The target was a protein from Cytophagales bacteria that contains a phosphoribulokinase/uridine kinase domain, and the sequence used may cover only that domain. The site was a stretch of surface combining charged side chains with exposed aromatic rings, approached by a 63-residue minibinder. All structures and effects described here come from computer prediction rather than measurement, and real binding may differ.

Target sequence: MIFKNPSLIGSDFLFLAMSTVIAIGGVSRSGKSTVADWLGIQLKNATVLHQDEYALPKDQLPKIKDQPNWELPESIDWNAWHKAITQAKNHYDYVIIEGILVFANAKLNALIDQSIYLNIDKEDFLKRRLDENRWGNEPEWFIEYVWEAHLKYGLPPSDLKAIQIKDITTNQHFEVLAAIKQ

Starting binder: QLSMLDDEERALLREFMKERGLDALFEKADSGKATFEEREKFRKQVRIFRKLNPSLFFPFPSE

Structure prediction before any mutation:
């Protein structure tokens, strides 16, 4: 990225601040947030902007069977997230964004330099959701809805050329890092 | 950042931060007077708060 102010193209202003925006997507429980946080520690001068920081308040969300519906793109303040990313680019060399809906907005997608998709299959999703259902109150219809919403809103568009990471073990972190460094 | 919290959640966050000695940081962030560095610190407190209070942020909270 090059600043277009010819009167400021001296040696100091020719120092180009090129930030890399890395997006990490995947279905709920795919490891997005954990991998993003880990990656933020590994990369020099990085920050992580999590989707849930930009969700609308729960009383303003669309509803599904009287519950807040975080699975829909309408649950996100996209302008606030976009603004946070552009501001973070002035302060960090790496801006990591992550969320189940991180690929669901064209304006946000235009900011992404590197796309990572944590691609777990439905069987692994169901196993993780059931094993980690420590609340015990998520009904099966909702778990199926989460998967269906992922298929509808969570997949990266082909033009992002997202790097697919299928590993669900702790090696997932290192595969993501290798993809970023390529 | 505060726009993601309803009034009840905002009040709970204020108390959470007060108990941690960070009430001045909350007031700066809430009033829009926080510096970039202070807003970064505030973001981290909100993230901790959300992790410790999952029932506020899941559609089927436990009792």
């Amino acid at each position: 990225m090059i600043f277009k102010n010819p009167s400021l193209i001296g040696s100091d202003f020719l120092f180009l601040a090129m930030s890399t925006v890395i997006a990490i997507g995947g279905v709920s429980r795919s490891g997005k947030s954990t991998v993003a946080d880990w990656l933020g520690i590994q990369l020099k001068n990085a920050t992580v902007l999590h989707q849930d920081e930009y969700a609308l308040p729960k009383d303003q969300l669309p509803k599904i069977k009287d519950q807040p519906n975080w699975e829909l793109p309408e649950s996100i303040d996209w302008n606030a997230w976009h603004k946070a990313i552009t501001q973070a680019k002035n302060h960090y060399d790496y801006v990591i964004i992550e969320g189940i809906l991180v690929f669901a907005n064209a304006k946000l997608n235009a900011l992404i330099d590197q796309s990572i998709y944590l691609n777990i299959d439905k069987e692994d999703f169901l196993k993780r959701r059931l094993d980690e259902n420590r609340w015990g109150n998520e009904p099966e219809w909702f778990i199926e809805y989460v998967w269906e919403a992922h298929l509808k809103y969570g997949l990266p568009p082909s033009d992002l050329k997202a790097i697919q990471i299928k590993d669900i073990t702790t090696n997932q972190h290192f595969e993501v890092l290798a993809a970023i460094k390529q | 950042q505060l726009s993601m919290l309803d009034d009840e959640e905002r009040a709970l966050l204020r108390e959470f931060m007060k108990e941690r000695g960070l009430d001045a940081l909350f007031e700066k962030a809430d009033s829009g007077k926080a510096t970039f560095e202070e807003r970064e610190k505030f973001r981290k407190q909100v993230r901790i708060f959300r992790k410790l209070n999952p029932s506020l942020f899941f559609p089927f909270p436990s009792e």

In the starting model, the binder's third helix lay across the target, placing arginines against the target's Asp37, Asp52 and Glu53. Acidic residues near the binder's N-terminus reached the target's Lys58, and its C-terminal tail rested among the target's Trp70, Trp135 and Phe142. Each variant was made from the running best and compared with it, beginning with this design.

The first variant was Phe58Trp, in the binder's tail, where the phenylalanine only grazed the target's Trp70 and Trp135. The change was expected to leave binding about as it was, and it was not kept. The larger ring packed against the target's Trp135 and Glu138, while the binder's Phe60 lost touch with the target's Asn137. The gain and the loss may have cancelled out.

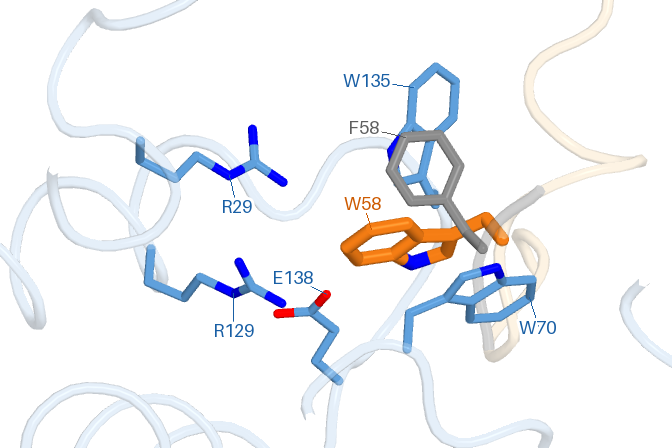
Phe58Trp near the target's Arg29, Trp70, Arg129, Trp135 and Glu138, with the old side chain in gray, the new one in orange and target residues in blue. Only one of the repeated predictions is pictured each time, with dashes for its possible hydrogen bonds; only those that persist from model to model count as bonds in the text.

Asp6Glu lengthened a side chain in the binder's N-terminal loop. The aspartate formed a salt bridge with the target's Lys58, close to the like-charged Asp59. This variant was predicted to engage the target less strongly than the running best did. The glutamate touched the lysine without forming the bridge, and the binder's Glu9 lost its bridge too, although a new one appeared between the binder's Lys51 and the target's Asp37. The charge was the same, so the extra carbon probably put the carboxylate in a less useful place.

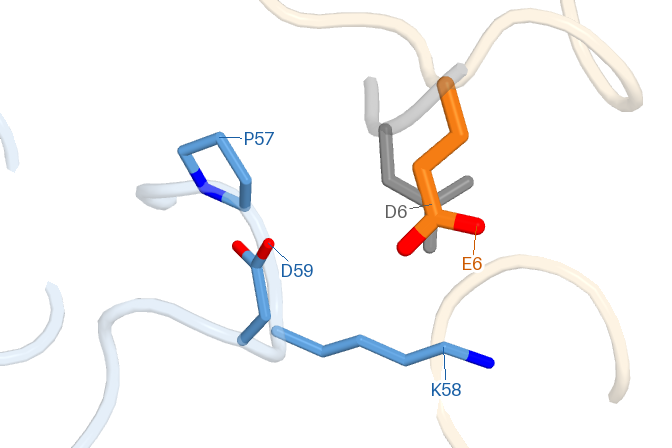
Asp6Glu beside the target's Pro57, Lys58 and Asp59.

Leu5Gly/Phe60Tyr altered both ends of the binder. Leu5 brushed the target's Pro57, whereas Phe60 nestled against the target's Gln67, Asn137, Glu138, Pro139, Trp141 and Phe142. Set against the running best, the prediction came out worse. The binder shifted, its Glu9 lost the salt bridge, and the tyrosine was left barely reaching the target's Trp70. The added hydroxyl may have fitted poorly where the phenylalanine sat, but the glycine could also have loosened the N-terminal loop.

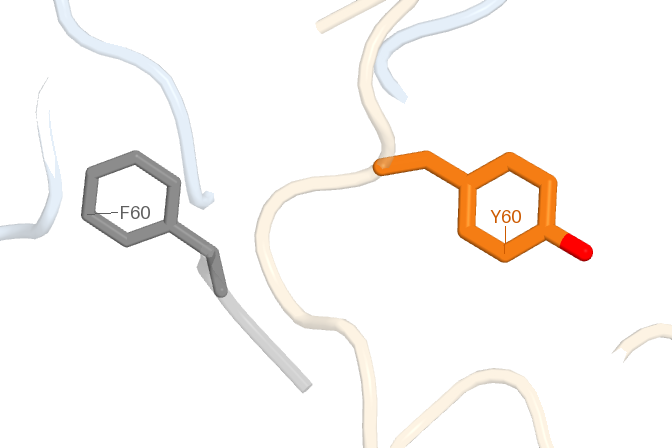
Phe60Tyr, with the two binders overlaid and no target residue close enough to draw.

Met4Glu/Phe60Tyr paired the same tyrosine with a change at the binder's Met4, which leaned on the target's Glu53. Predicted recognition of the target was poorer. The new glutamate lay near the target's Asp77, a likely source of repulsion, and the tyrosine settled on the target's Asp52 and Trp70. In both variants the tyrosine left the phenylalanine's niche, though neither tested it alone.

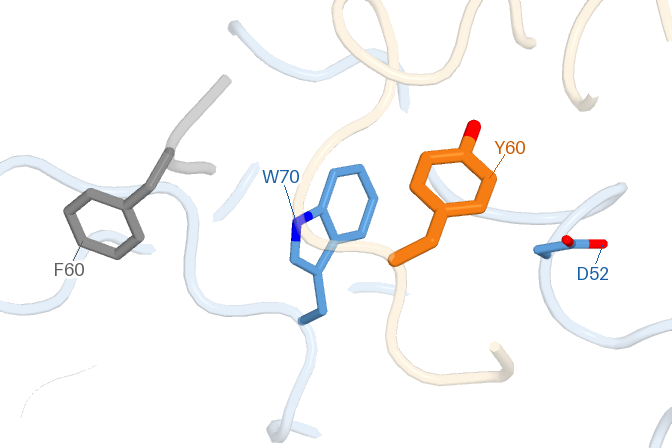
Phe60Tyr in overlaid binders, with the target's Asp52 and Trp70.

Arg50Asp reversed a charge on the binder's third helix, where the arginine lay against the target's Asp52 in a salt bridge. In the model, binding deteriorated sharply. The aspartate found no stable partner, and the damage spread: the binder's Asp6 let go of the target's Lys58, and its Pro59 came away from the target's Trp70. A short acidic side chain was probably a poor match for a surface that was already negative.

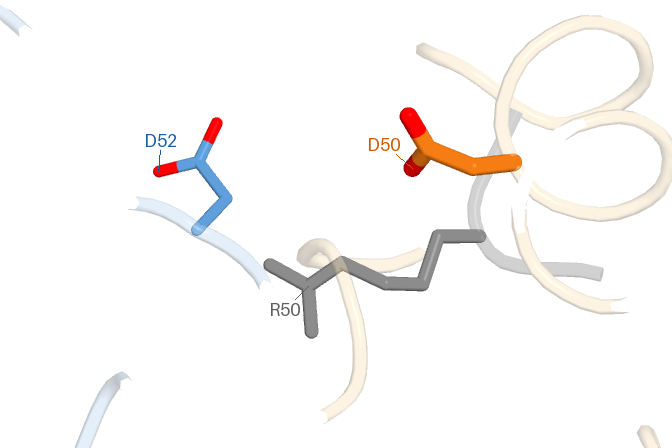
Arg50Asp and the target's Asp52.

Glu9His changed a residue in the binder's first helix that made a salt bridge with the target's Lys58. It was expected to weaken binding. The histidine hardly met the lysine, and the bridge from the binder's Asp6 disappeared as well. Histidine is mostly neutral at physiological pH, so it likely offered too little attraction to hold the lysine near this part of the binder.

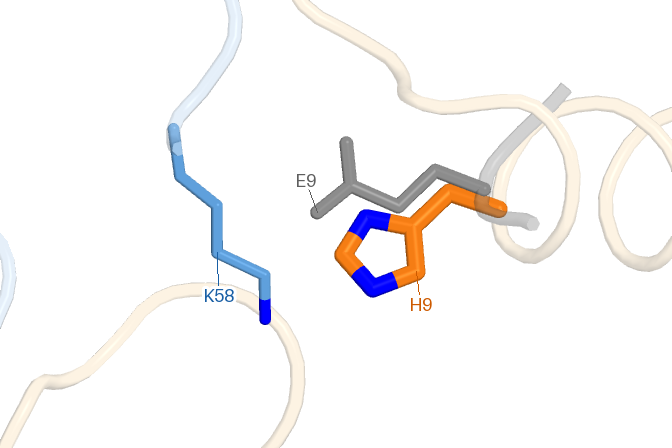
Glu9His and the target's Lys58.

Phe60Met exchanged the binder's tail ring, packed between the target's Gln67 and its segment from Asn137 to Phe142, for a flexible hydrophobic chain. The variant was computed to engage the target less strongly than the running best did. Methionine kept only the contacts with the target's Asn137 and Glu138, while the binder's Pro61 took up Gln67 and Trp141. This change came alone, which suggested that the broad, flat ring mattered beyond simply being hydrophobic.

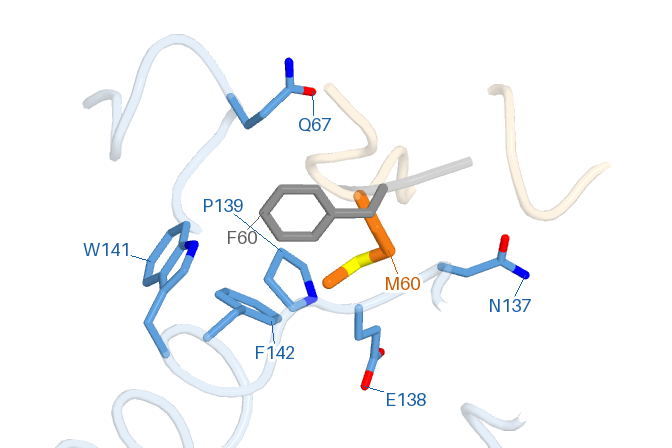
Phe60Met among the target's Gln67, Asn137, Glu138, Pro139, Trp141 and Phe142.

Phe36Arg/Arg50His changed two positions on the binder's third helix. Phe36 rested on the target's Gln87, His91 and Tyr92, and Arg50 paired with the target's Asp52. The predicted result was far worse than the running best. The model could not place the binder reliably, so there were no new contacts to interpret. Losing an aromatic anchor and a salt bridge together was a plausible cause, but the share of each remained unknown.

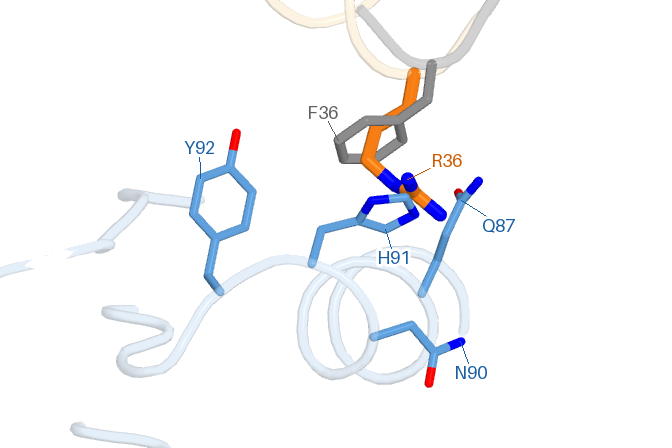
Phe36Arg, overlaid on the earlier design, near the target's Gln87, Asn90, His91 and Tyr92.

Pro54Ala came just after the binder's third helix, where the proline sat against the target's Trp135. Recognition of the target was predicted to be poorer. The alanine made no lasting contact, and the binder's Asp6 and Glu9 both lost their bridges to the target's Lys58. Proline can stack on an aromatic ring and also restricts the backbone, so it may have both gripped the tryptophan and steered the tail.

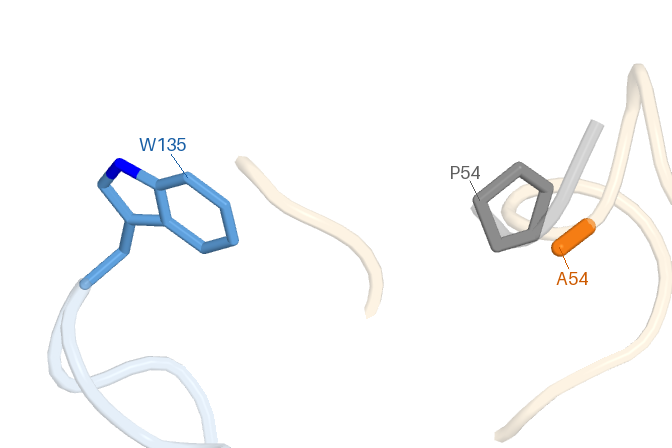
Pro54Ala and the target's Trp135.

Ser3Asp/Glu40Val combined a change near the binder's N-terminus with one on its third helix. Ser3 lightly touched the target's Pro57 and Asp77, and Glu40 packed against and hydrogen-bonded to the target's Tyr92. Modelled binding improved, and this variant became the running best.

The binder moved into a new position, with Val40 on the target's Leu49. Its Phe36 traded the target's Tyr92 for Ala84 and Ala88, and its Glu37 took over the hydrogen bond to Tyr92. There were costs: the binder's Glu9 lost its salt bridge, its Arg43 lost a hydrogen bond to the backbone of the target's Val48, and Asp3 sat near the target's like-charged Asp77. Better hydrophobic packing around the valine seemed the likelier source of the gain, but the two changes were never separated.

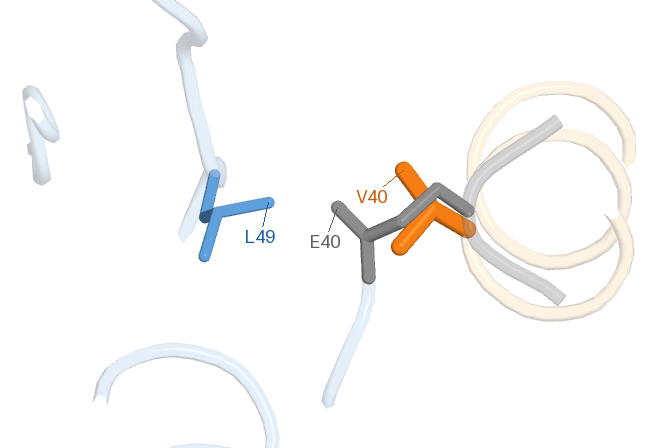
Glu40Val in overlaid binders, with the target's Leu49.

Pro59Gly acted on the binder's tail, where the proline now packed against the target's Gln67 and made a backbone hydrogen bond with it. The change was expected to improve binding and was carried forward. Glycine itself only skimmed the target's Trp70, Glu71 and Phe142, but its neighbors rearranged. The binder's Phe58 replaced Phe57 in making a backbone hydrogen bond to the target's Trp70, and its Phe60 left the target's Pro139 and gained Asp52. On the helix, the binder's Lys44 reached the target's Glu53. Glycine's backbone freedom probably let the tail settle more comfortably.

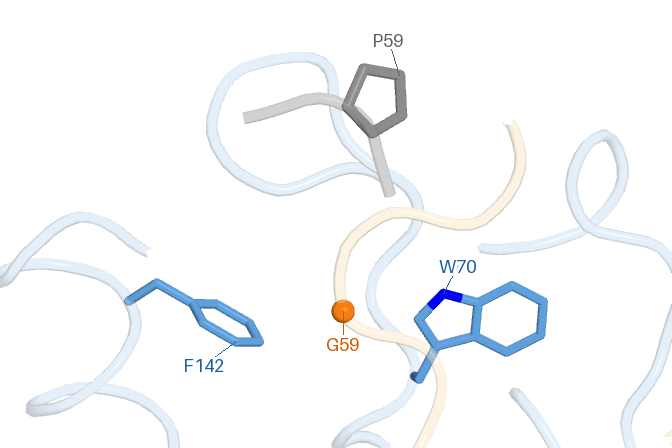
Pro59Gly in overlaid binders, with the target's Trp70 and Phe142.

Asp6Tyr/Phe60Val returned to two familiar binder positions. Asp6 lay against the target's Lys58 and Asp59, bridging to the lysine, and Phe60 now rested on the target's Asp52 and Trp70. The variant was predicted to engage the target far less strongly than the running best did, and no dependable binding position emerged. It removed a charge at one end of the binder and a ring at the other. Either could have been responsible, since earlier single changes at both positions had also weakened predicted binding.

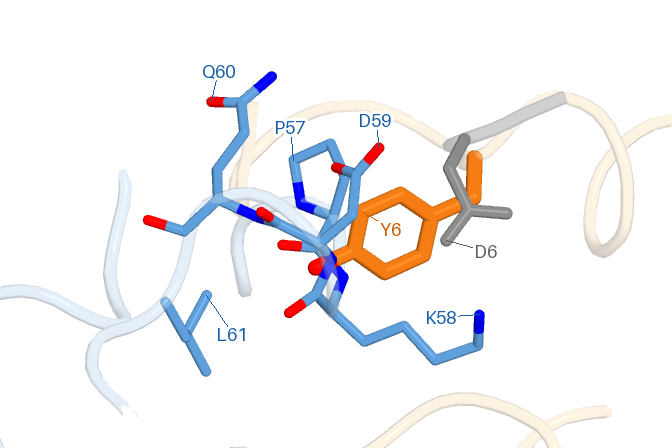
Asp6Tyr, overlaid on the earlier design, near the target's Pro57, Lys58, Asp59, Gln60 and Leu61.

Glu9Lys reversed the charge of a binder residue that still touched the target's Lys58, though no longer through a salt bridge. Compared with the running best, the prediction was far worse, and the binder's placement became uncertain. Repulsion between the two lysines was a likely reason. Together with the histidine result, this suggested that negative charge here helped even without a direct bridge.

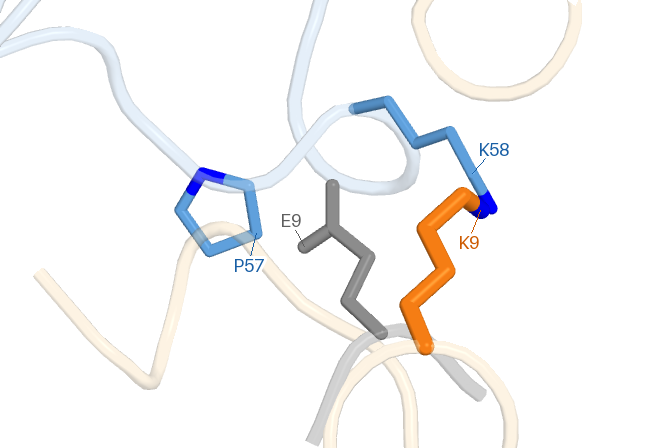
Glu9Lys, overlaid on the earlier design, beside the target's Pro57 and Lys58.

Asp3Pro replaced the binder's recently introduced aspartate, which made only glancing contact with the target's Pro57 and Gln60. Predicted recognition of the target was better, and the variant became the running best. The proline barely reached the target's Pro57, so the contacts did not explain the gain. It may have stiffened the N-terminal loop or removed an unhelpful charge.

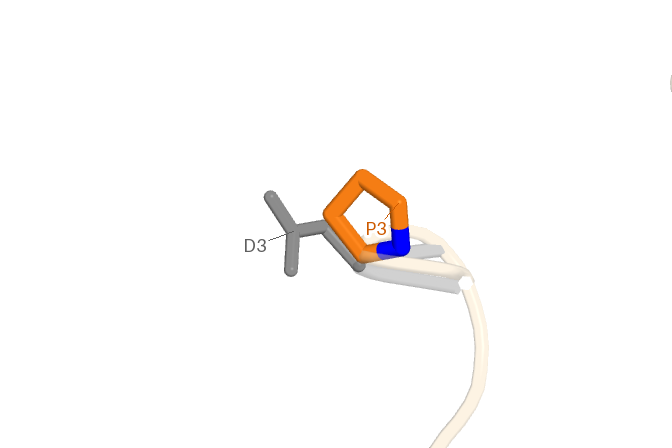
Asp3Pro, with no target residue close enough to draw.

Arg47Glu reversed a charge on the binder's third helix. The arginine hydrogen-bonded to the target's Ser33, packed against its His50, Asp52 and Glu53, and formed a salt bridge with Asp52. Computed binding deteriorated severely. The glutamate held no steady contact and the binder shifted, bringing its Pro3 and Met4 onto the target while its Asp6 lost the target's Lys58 and Asp59. As at position 50, the target's acidic patch probably repelled the new carboxylate.

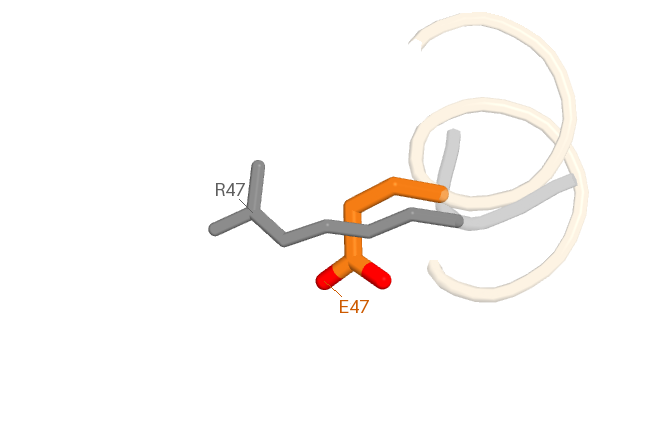
Arg47Glu, with the two binders overlaid and no target residue close enough to draw.

The best design overall carried Ser3Pro/Glu40Val/Pro59Gly relative to the start. It was predicted to bind far better than the starting binder, with a confidently modelled interface.

Final binder: QLPMLDDEERALLREFMKERGLDALFEKADSGKATFEERVKFRKQVRIFRKLNPSLFFGFPSE

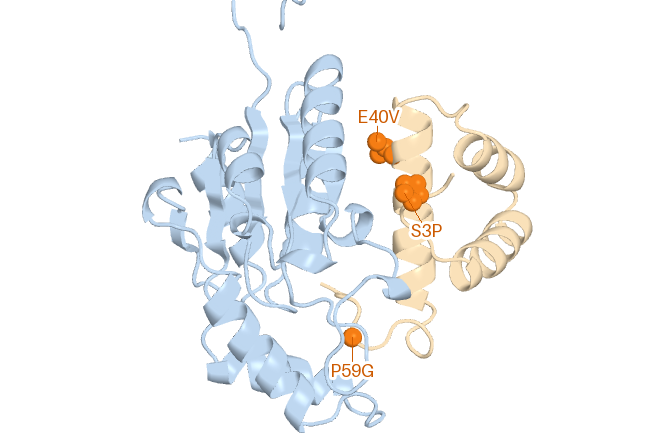
The final complex, with the target in pale blue, the binder in pale orange and the side chains that differ from the start as orange spheres.

For this target, the predictions favored a helix presenting positive charge to the acidic patch at Asp52 and Glu53. The binder's Arg47 was central, supported by Arg43, Lys44 and Lys51. Arg50 was also worth keeping, judging from the starting design, although it had no clear contact in the final model. Along the same helix, the favored design placed Phe36 against the target's Ala84, Gln87, Ala88 and His91, a small hydrophobic side chain at position 40 against the target's Leu49, and Glu37 against the target's Tyr92.

Near the binder's N-terminus, the predictions favored negative charge facing the target's Lys58, with aspartate at position 6 and glutamate at 9; Glu8 also bridged to that lysine in the final model. Proline suited position 3. In the tail, they favored Pro54, a flexible Gly59 and phenylalanines around the target's Trp70, especially Phe60. The changes to avoid were acids at binder positions 47 and 50, a positive charge at 9, a longer acid at 6, and replacing the phenylalanine at 60.